Study Guide: A Nanobody Against a DUF4286 Domain-Containing Protein

The target is a bacterial DUF4286 domain-containing protein. The binder covers a patch where a helix end (Asp32, Thr33) runs through a loop (Asn34, Tyr35) into a strand (Glu37), beside a second helix carrying Glu64, Leu65, Arg68, Lys72 and Tyr73. Ile61 and Glu62, in the loop before that helix, and Met1 complete the edge. The patch mixes acidic, basic and greasy side chains.

Target sequence: MFVFTVRVEMEKSHAEQWYKFMTQKHIQDVLDTNYFEKAELEIVLSDNDETSRFVSRYYFIEMELYERYLTKYAPKLRAEHSELFGDKVKAERTVSELKEYCFT

The binder is a nanobody, whose loops CDR1, CDR2 and CDR3 do most of the touching.

Starting binder sequence: EVQLLESGGGLVQPGGSLRLSCAASGRTSSIRIMAWFRQAPGKERELVSEINRNDNTFYADSVKGRFTISRDNSKNTLYLQMNSLKPEDTAVYYCNALSIINLKKTDYWGQGTLVTVSS

Residues are numbered sequentially along each chain, not by an antibody scheme. Every structure and outcome here is computed; none is an experimental measurement. Each design is compared with the incumbent, the best design so far.

1. Q: In the binder's CDR2, Asn54 packs on target Asp32 and hydrogen-bonds to target Asn34. In CDR3, Leu103 packs on target Met1, Glu37 and Ile61, while Ser99 and Thr106 have no steady contact. Hypothetically, would N54R+S99A+L103G+T106K make this binder worse at binding the target or better?
A: Far worse, by prediction; the starting design stays the incumbent. The model finds no dependable placement for this design, so its contacts cannot be read. Losing Leu103's greasy side chain may contribute, but the four changes are not separated.

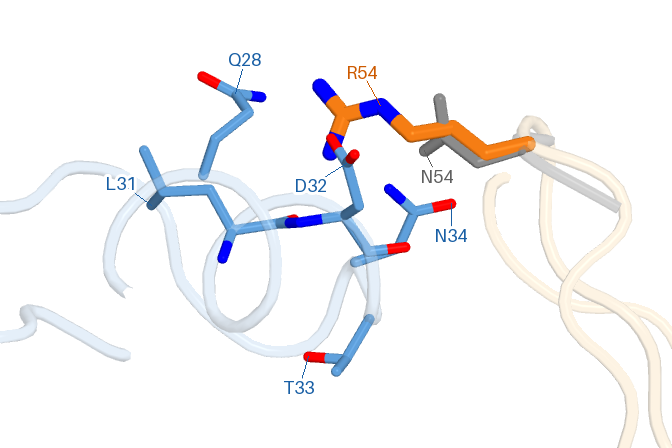
Close-up of N54R laid onto the earlier design's pose, near target Asp32, Thr33 and Asn34; old side chain gray, new one orange, target residues blue. Each close-up shows one of several predicted models, with close polar atoms joined by dashes; the description keeps to bonds found in a majority of the models.

2. Q: Binder Asn56, in CDR2, uses its side chain to hydrogen-bond to the backbone of target Asp32, and it packs on target Tyr73. I'd welcome your opinion on whether N56I pushes the predicted affinity of the binder up or down.
A: Up, and this design becomes the incumbent. Ile56 gives up the hydrogen bond but packs on both Asp32 and Tyr73. A compact greasy side chain probably suits the tyrosine ring better than a polar one.

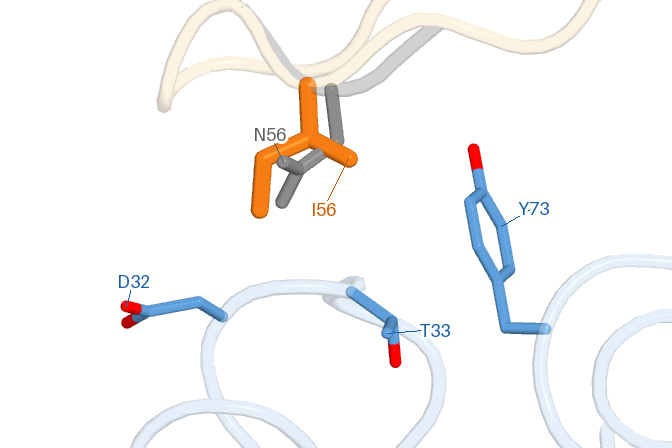
Close-up of N56I with target Asp32, Thr33 and Tyr73.

3. Q: Four changes meet here. Arg53's backbone hydrogen-bonds to target Asn34, Asn54's side chain to the backbone of target Asp32. Ile56 packs on target Asp32 and Tyr73; Lys105, in CDR3, packs on target Glu62 and Leu65 and pairs with Glu64. Quick q: does R53M+N54D+I56Y+K105R make the binder bind the target better?
A: No, it is predicted to bind far worse, and the incumbent stays. Arg105 pairs with both Glu62 and Glu64, and Tyr56 also reaches Thr33, but Met53 has only a faint contact with Asn34. Asp54 places a negative charge near Asp32, a plausible cost, though no single change can be blamed.

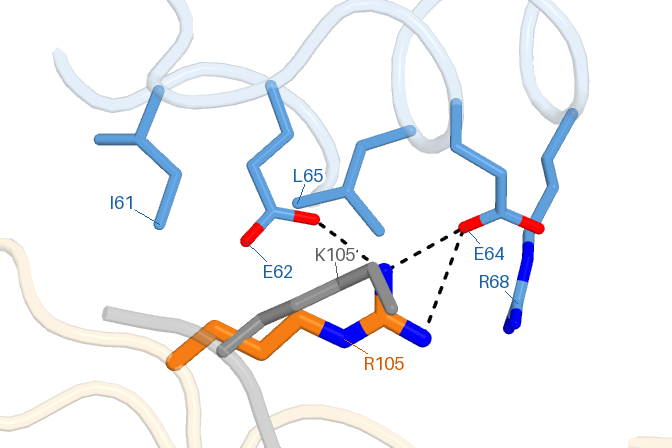
Close-up of K105R with target Ile61, Glu62, Glu64, Leu65 and Arg68.

4. Q: Now Lys105 changes alone. It packs on target Glu62 and Leu65 and forms a salt bridge with Glu64, although target Arg68, of like charge, is close. Would you expect K105L to destabilise the binder–target complex?
A: Yes, the complex is likely destabilised, and the incumbent stays. Leu105 packs on Leu65 only. It is shorter than lysine and uncharged, so it probably loses both the reach and the charge that engage the acidic residues.

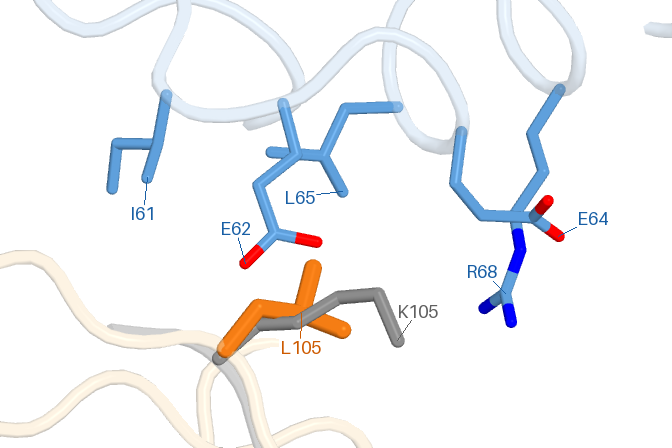
Close-up of K105L with target Ile61, Glu62, Glu64, Leu65 and Arg68.

5. Q: Binder Glu50, in CDR2, forms a salt bridge with target Lys72, packs on it, and hydrogen-bonds to target Tyr35 and Tyr73. Hypothetically, would E50D make this binder worse at binding the target or better?
A: Worse, by prediction; the incumbent stays. Asp50 keeps the salt bridge with Lys72 but loses both tyrosine hydrogen bonds. The likely reason is length: aspartate carries the same charge on a shorter side chain.

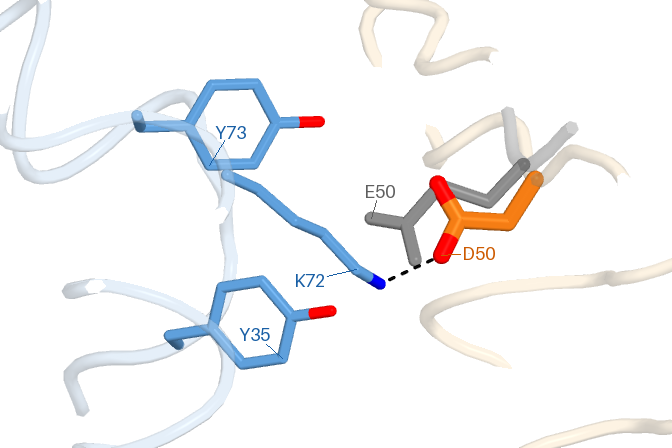
Close-up of E50D with target Tyr35, Lys72 and Tyr73.

6. Q: Arg32, in CDR1, forms a salt bridge with target Glu37, and Arg53's backbone hydrogen-bonds to target Asn34. Ile56 packs on target Asp32 and Tyr73, Phe58 on target Lys72 and Tyr73. I'd welcome your opinion on whether R32P+R53W+I56V+F58N pushes the predicted affinity of the binder up or down.
A: Down, by a large margin, so the incumbent stays. The modelled complex is too uncertain to show new contacts. Proline cannot supply Arg32's charge, and asparagine lacks Phe58's greasy ring; either loss could matter, but the bundle hides their shares.

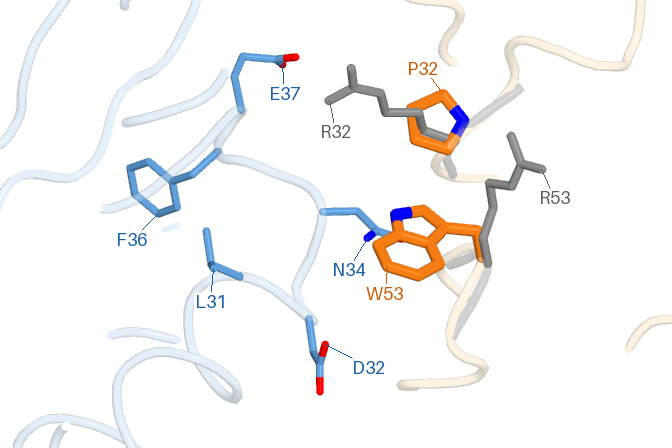
Close-up of R53W and R32P laid onto the earlier design's pose, near target Asp32, Asn34, Phe36 and Glu37.

7. Q: Binder Asp107, in CDR3, forms a salt bridge with target Arg68, while the like charge of target Glu64 lies close by. Quick q: does D107A make the binder bind the target better?
A: No, it is predicted to bind worse, and the incumbent stays. Ala107 has no steady contact with the target. Losing the partner for Arg68 probably costs more than easing the repulsion from Glu64 gains.

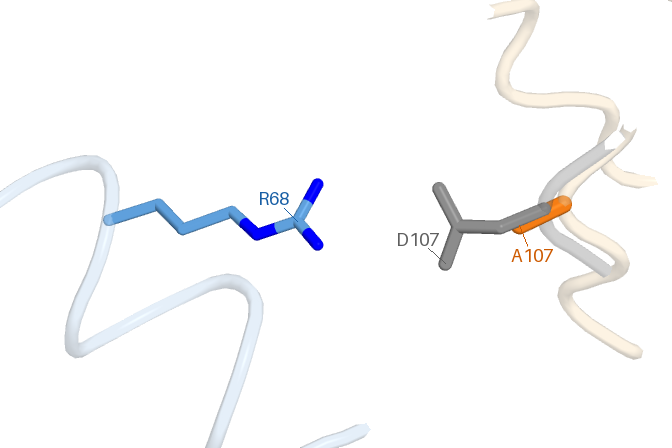
Close-up of D107A with target Arg68.

8. Q: Ile56 packs on target Asp32 and Tyr73. Tyrosine at this position has appeared only within a bundle; here it stands alone. Would you expect I56Y to destabilise the binder–target complex?
A: Yes, the complex is likely destabilised, and the incumbent stays. Tyr56 keeps both contacts and adds Thr33, but neighbouring Phe58 no longer packs on Tyr73. The bulkier ring may crowd this spot, though the contacts alone do not settle it.

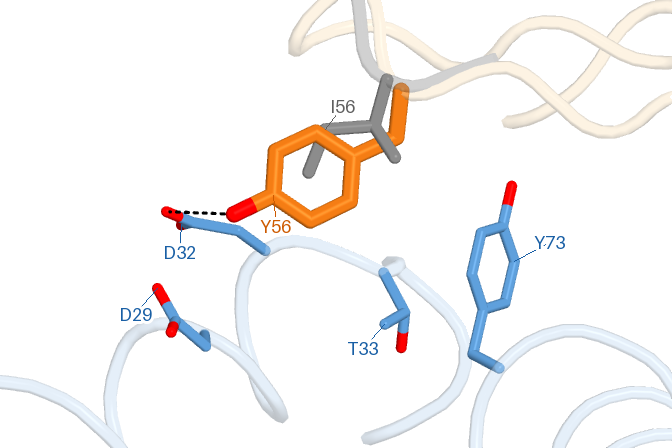
Close-up of I56Y with target Asp32, Thr33 and Tyr73.

9. Q: Binder Ile33, in CDR1, packs on target Tyr35. Hypothetically, would I33Y make this binder worse at binding the target or better?
A: Far worse, by prediction, so the incumbent stays. Tyr33 packs on Asn34 as well as Tyr35, so the contact list does not explain the fall. The larger side chain may simply fit poorly here.

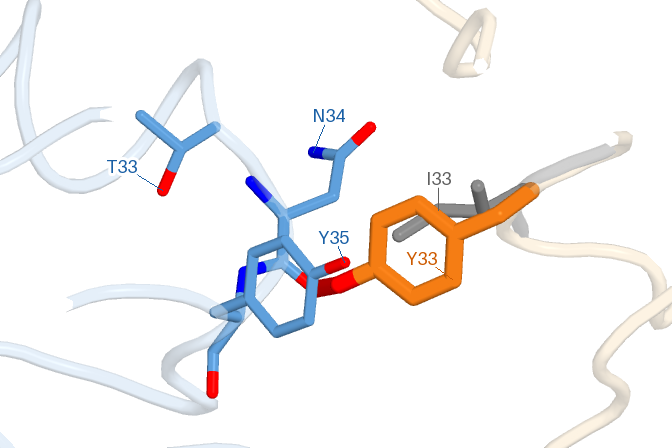
Close-up of I33Y with target Thr33, Asn34 and Tyr35.

10. Q: Arg32 pairs with target Glu37, Glu50 with target Lys72, and Asp107 with target Arg68. Glu50 also hydrogen-bonds to target Tyr35 and Tyr73, and Asn54's side chain to the backbone of target Asp32. I'd welcome your opinion on whether R32P+E50D+N54D+D107S pushes the predicted affinity of the binder up or down.
A: Down, and steeply; the incumbent stays. No trustworthy arrangement emerges from which to read contacts. E50D is already predicted to hurt alone, and R32P and D107S each remove a charge that faces an opposite one, but their separate effects stay unknown.

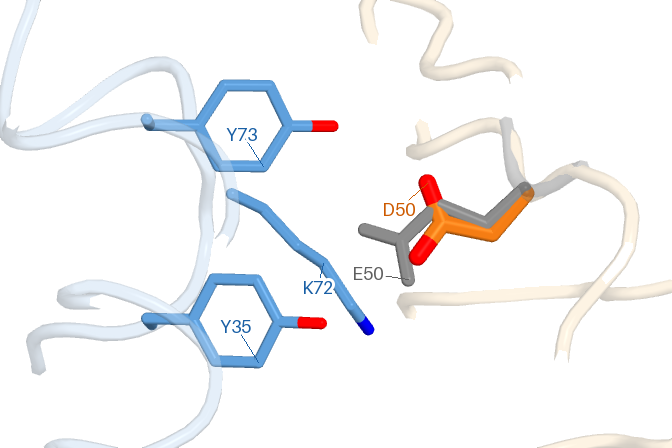
Close-up of E50D laid onto the earlier design's pose, near target Tyr35, Lys72 and Tyr73.

11. Q: Binder Asn52, in CDR2, packs on target Asn34, and its side chain hydrogen-bonds to the backbone of target Asp32 and Thr33. Quick q: does N52S make the binder bind the target better?
A: Yes, predicted binding goes up, and this design becomes the incumbent. Ser52 keeps the hydrogen bond to Asp32's backbone, loses the one to Thr33, and packs on Thr33 and Asn34. A small polar side chain may sit more easily here, though the contacts do not clearly account for the gain.

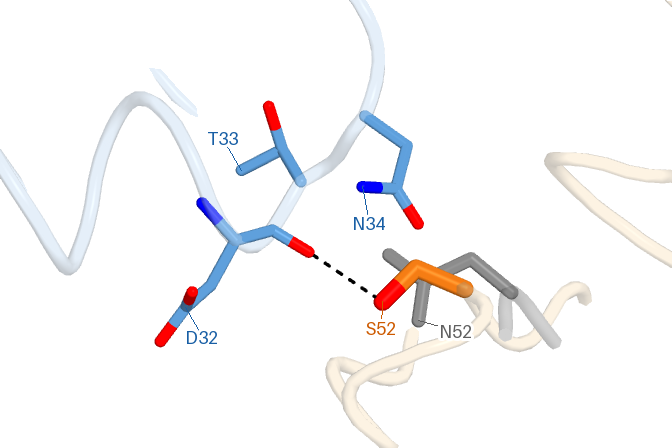
Close-up of N52S with target Asp32, Thr33 and Asn34.

12. Q: Ile33 now packs on target Asn34 and Tyr35. Would you expect I33V to destabilise the binder–target complex?
A: No, the complex is likely stabilised, and this design becomes the incumbent. Val33 packs on Tyr35 alone, and nearby Arg53 loses its backbone hydrogen bond to Asn34. The gain therefore comes despite fewer contacts; perhaps the slightly smaller greasy side chain fits better.

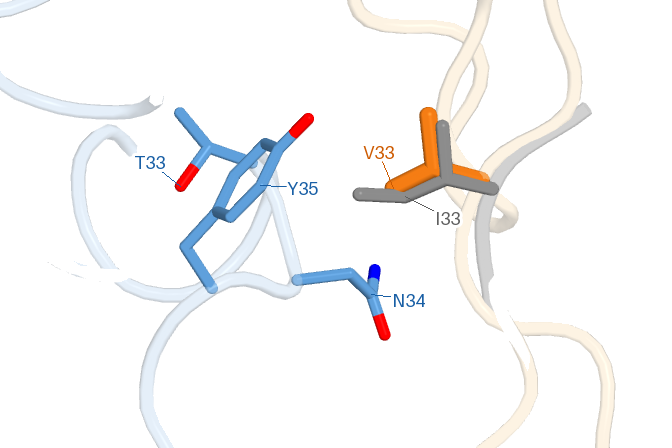
Close-up of I33V with target Thr33, Asn34 and Tyr35.

13. Q: Binder Asn102, in CDR3, has no steady contact with the target. Hypothetically, would N102G make this binder worse at binding the target or better?
A: Neither better nor worse, by prediction, so the incumbent stays. Gly102 only grazes Ile61, while neighbouring Leu103 no longer packs on Met1 or Ile61. Since Asn102 contributes no steady contact, a small effect is plausible.

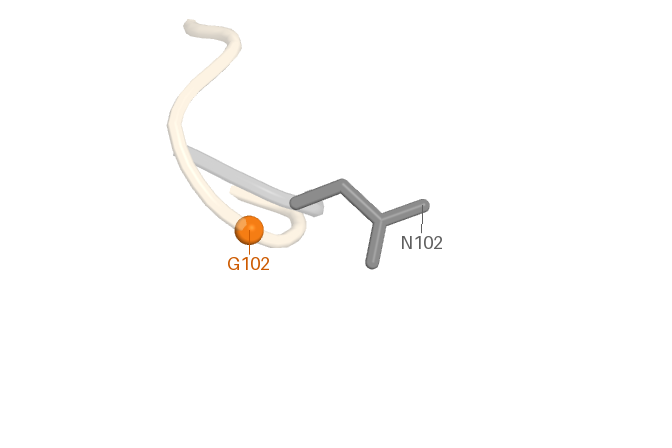
Close-up of N102G, with no target residue near enough to be drawn.

14. Q: Ser29, in CDR1, and Asn102 have no steady contact. Asn54 packs on target Asp32 and hydrogen-bonds to Asn34. Lys105 packs on target Glu62, Glu64 and Leu65 and pairs with both glutamates, with Arg68's like charge close. I'd welcome your opinion on whether S29F+N54D+N102G+K105Y pushes the predicted affinity of the binder up or down.
A: Up, and this design becomes the incumbent. Tyr105 keeps all three packing contacts without lysine's charge near Arg68, which may help. Asp54 keeps its contacts despite Asp32's like charge, and Phe29 touches nothing steadily. N102G alone is predicted neutral; the other changes are not separated.

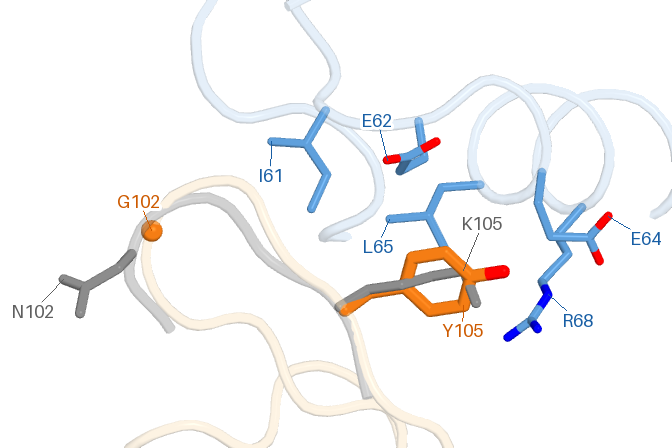
Close-up of K105Y and N102G with target Ile61, Glu62, Glu64, Leu65 and Arg68.

15. Q: Binder Thr57, in CDR2, makes only a marginal contact with target Tyr73. Quick q: does T57V make the binder bind the target better?
A: No, predicted binding stays about the same, and so does the incumbent. Val57 makes the same marginal contact. The two side chains are similar in size, and this position probably has little influence.

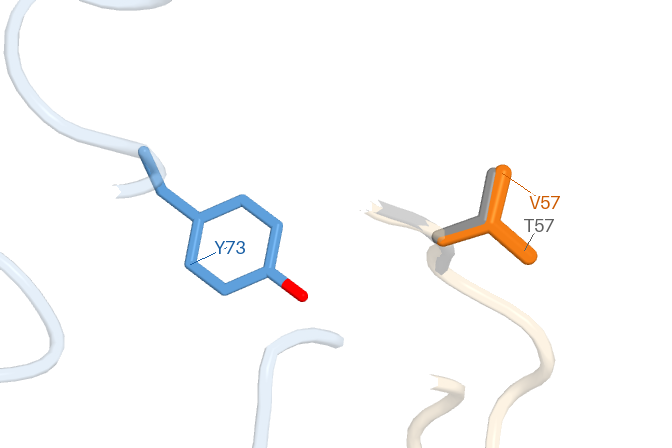
Close-up of T57V with target Tyr73.

16. Q: Glu50 packs on target Tyr35, Lys72 and Tyr73, hydrogen-bonds to both tyrosines and forms a salt bridge with Lys72. Would you expect E50Y to destabilise the binder–target complex?
A: Yes, the complex is likely strongly destabilised, and the incumbent stays. The model cannot settle on a binding arrangement. Tyrosine lacks the negative charge that pairs with Lys72, a likely part of the loss.

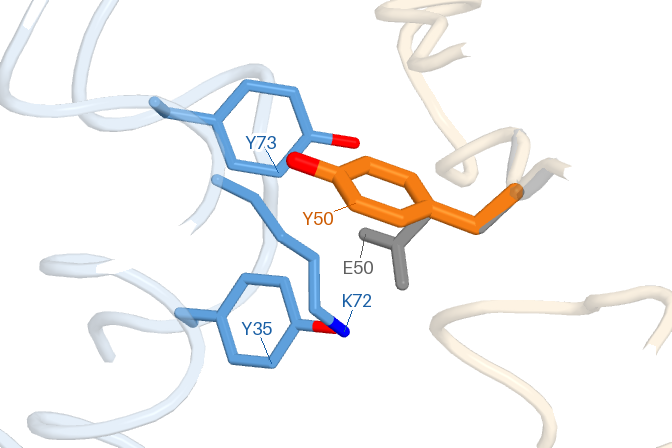
Close-up of E50Y laid onto the earlier design's pose, near target Tyr35, Lys72 and Tyr73.

17. Q: Phe58 packs on target Lys72 and Tyr73, and Ile100, in CDR3, on target Ile61 and Leu65. Arg53 and Leu103 make only slight contacts. Hypothetically, would R53A+F58N+I100M+L103K make this binder worse at binding the target or better?
A: Far worse, by prediction; the incumbent stays. Its contacts cannot be read with any confidence. Replacing greasy Phe58 with polar asparagine is one plausible cost, but the changes come together.

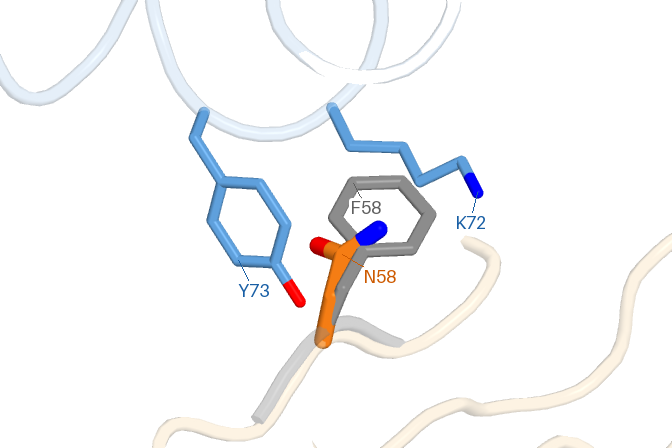
Close-up of F58N laid onto the earlier design's pose, near target Lys72 and Tyr73.

18. Q: Arg32 packs on target Asn34 and pairs with Glu37. Ser52 packs on target Thr33, and its side chain hydrogen-bonds to Asp32's backbone. Tyr105 packs on target Glu62, Glu64 and Leu65; Leu103 makes only slight contacts. I'd welcome your opinion on whether R32Q+S52H+L103M+Y105W pushes the predicted affinity of the binder up or down.
A: Down, by a wide margin, so the incumbent stays. No reliable pose is available to show what replaces the old contacts. Glutamine lacks the charge that pairs with Glu37, and histidine is much bulkier than serine; either may hurt, but neither is tested alone.

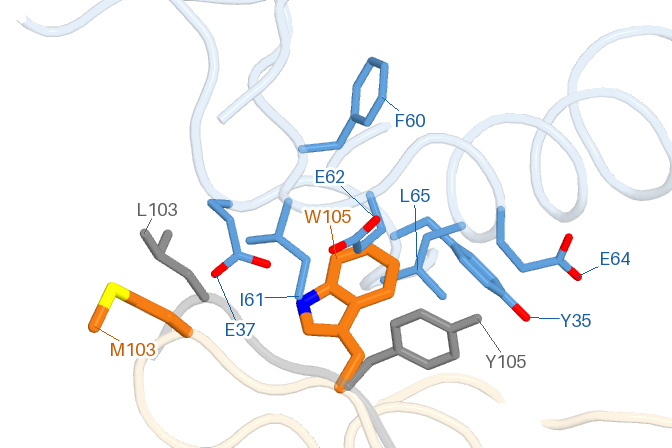
Close-up of Y105W and L103M laid onto the earlier design's pose, near target Glu37, Ile61, Glu62, Glu64 and Leu65.

The overall best is design 14, which carries N56I, N52S, I33V and its own four changes. It is predicted to bind far better than the starting design.

Final binder sequence: EVQLLESGGGLVQPGGSLRLSCAASGRTFSIRVMAWFRQAPGKERELVSEISRDDITFYADSVKGRFTISRDNSKNTLYLQMNSLKPEDTAVYYCNALSIIGLKYTDYWGQGTLVTVSS

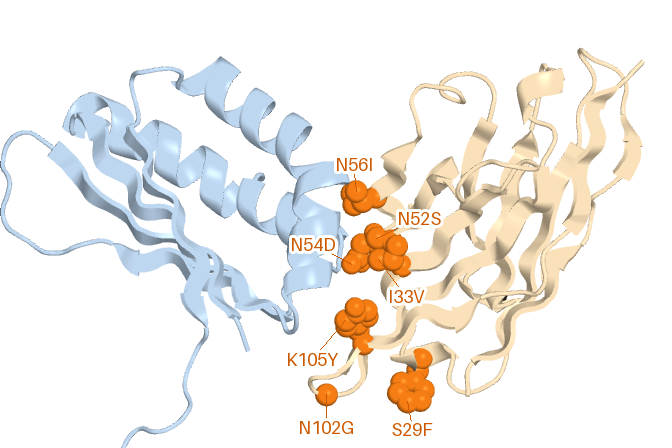
The whole final complex, target pale blue and binder pale orange, with side chains that differ from the start as orange spheres.

What does this target want from a binder? The predictions favor matching its charges. Glutamate at position 50 answers Lys72 and both tyrosines; aspartate is too short a substitute, and tyrosine fares far worse. Aspartate at 107 answers Arg68, and alanine there is predicted to weaken binding. Arginine at 32 faces Glu37, but its replacements fail only within bundles, so its importance is likely rather than isolated.

They also favor fitted greasy contacts. Position 33, against Tyr35, prefers valine to isoleucine and strongly disfavors tyrosine. Position 56, against Asp32 and Tyr73, prefers isoleucine to asparagine or tyrosine. Phenylalanine at 58 and isoleucine at 100 pack well in the model, but neither is tested alone. Position 52 favors small, polar serine over asparagine.

At 105, leucine is worse than lysine, while tyrosine succeeds only in company, so its own share is uncertain. Aspartate at 54 is tolerated in the best design but also appears in failed bundles. Positions 57 and 102 look permissive for the single changes tried. The main things to avoid are lost charge partners, bulk at 33 and 56, and several simultaneous changes at contact positions, which often leave no dependable predicted complex.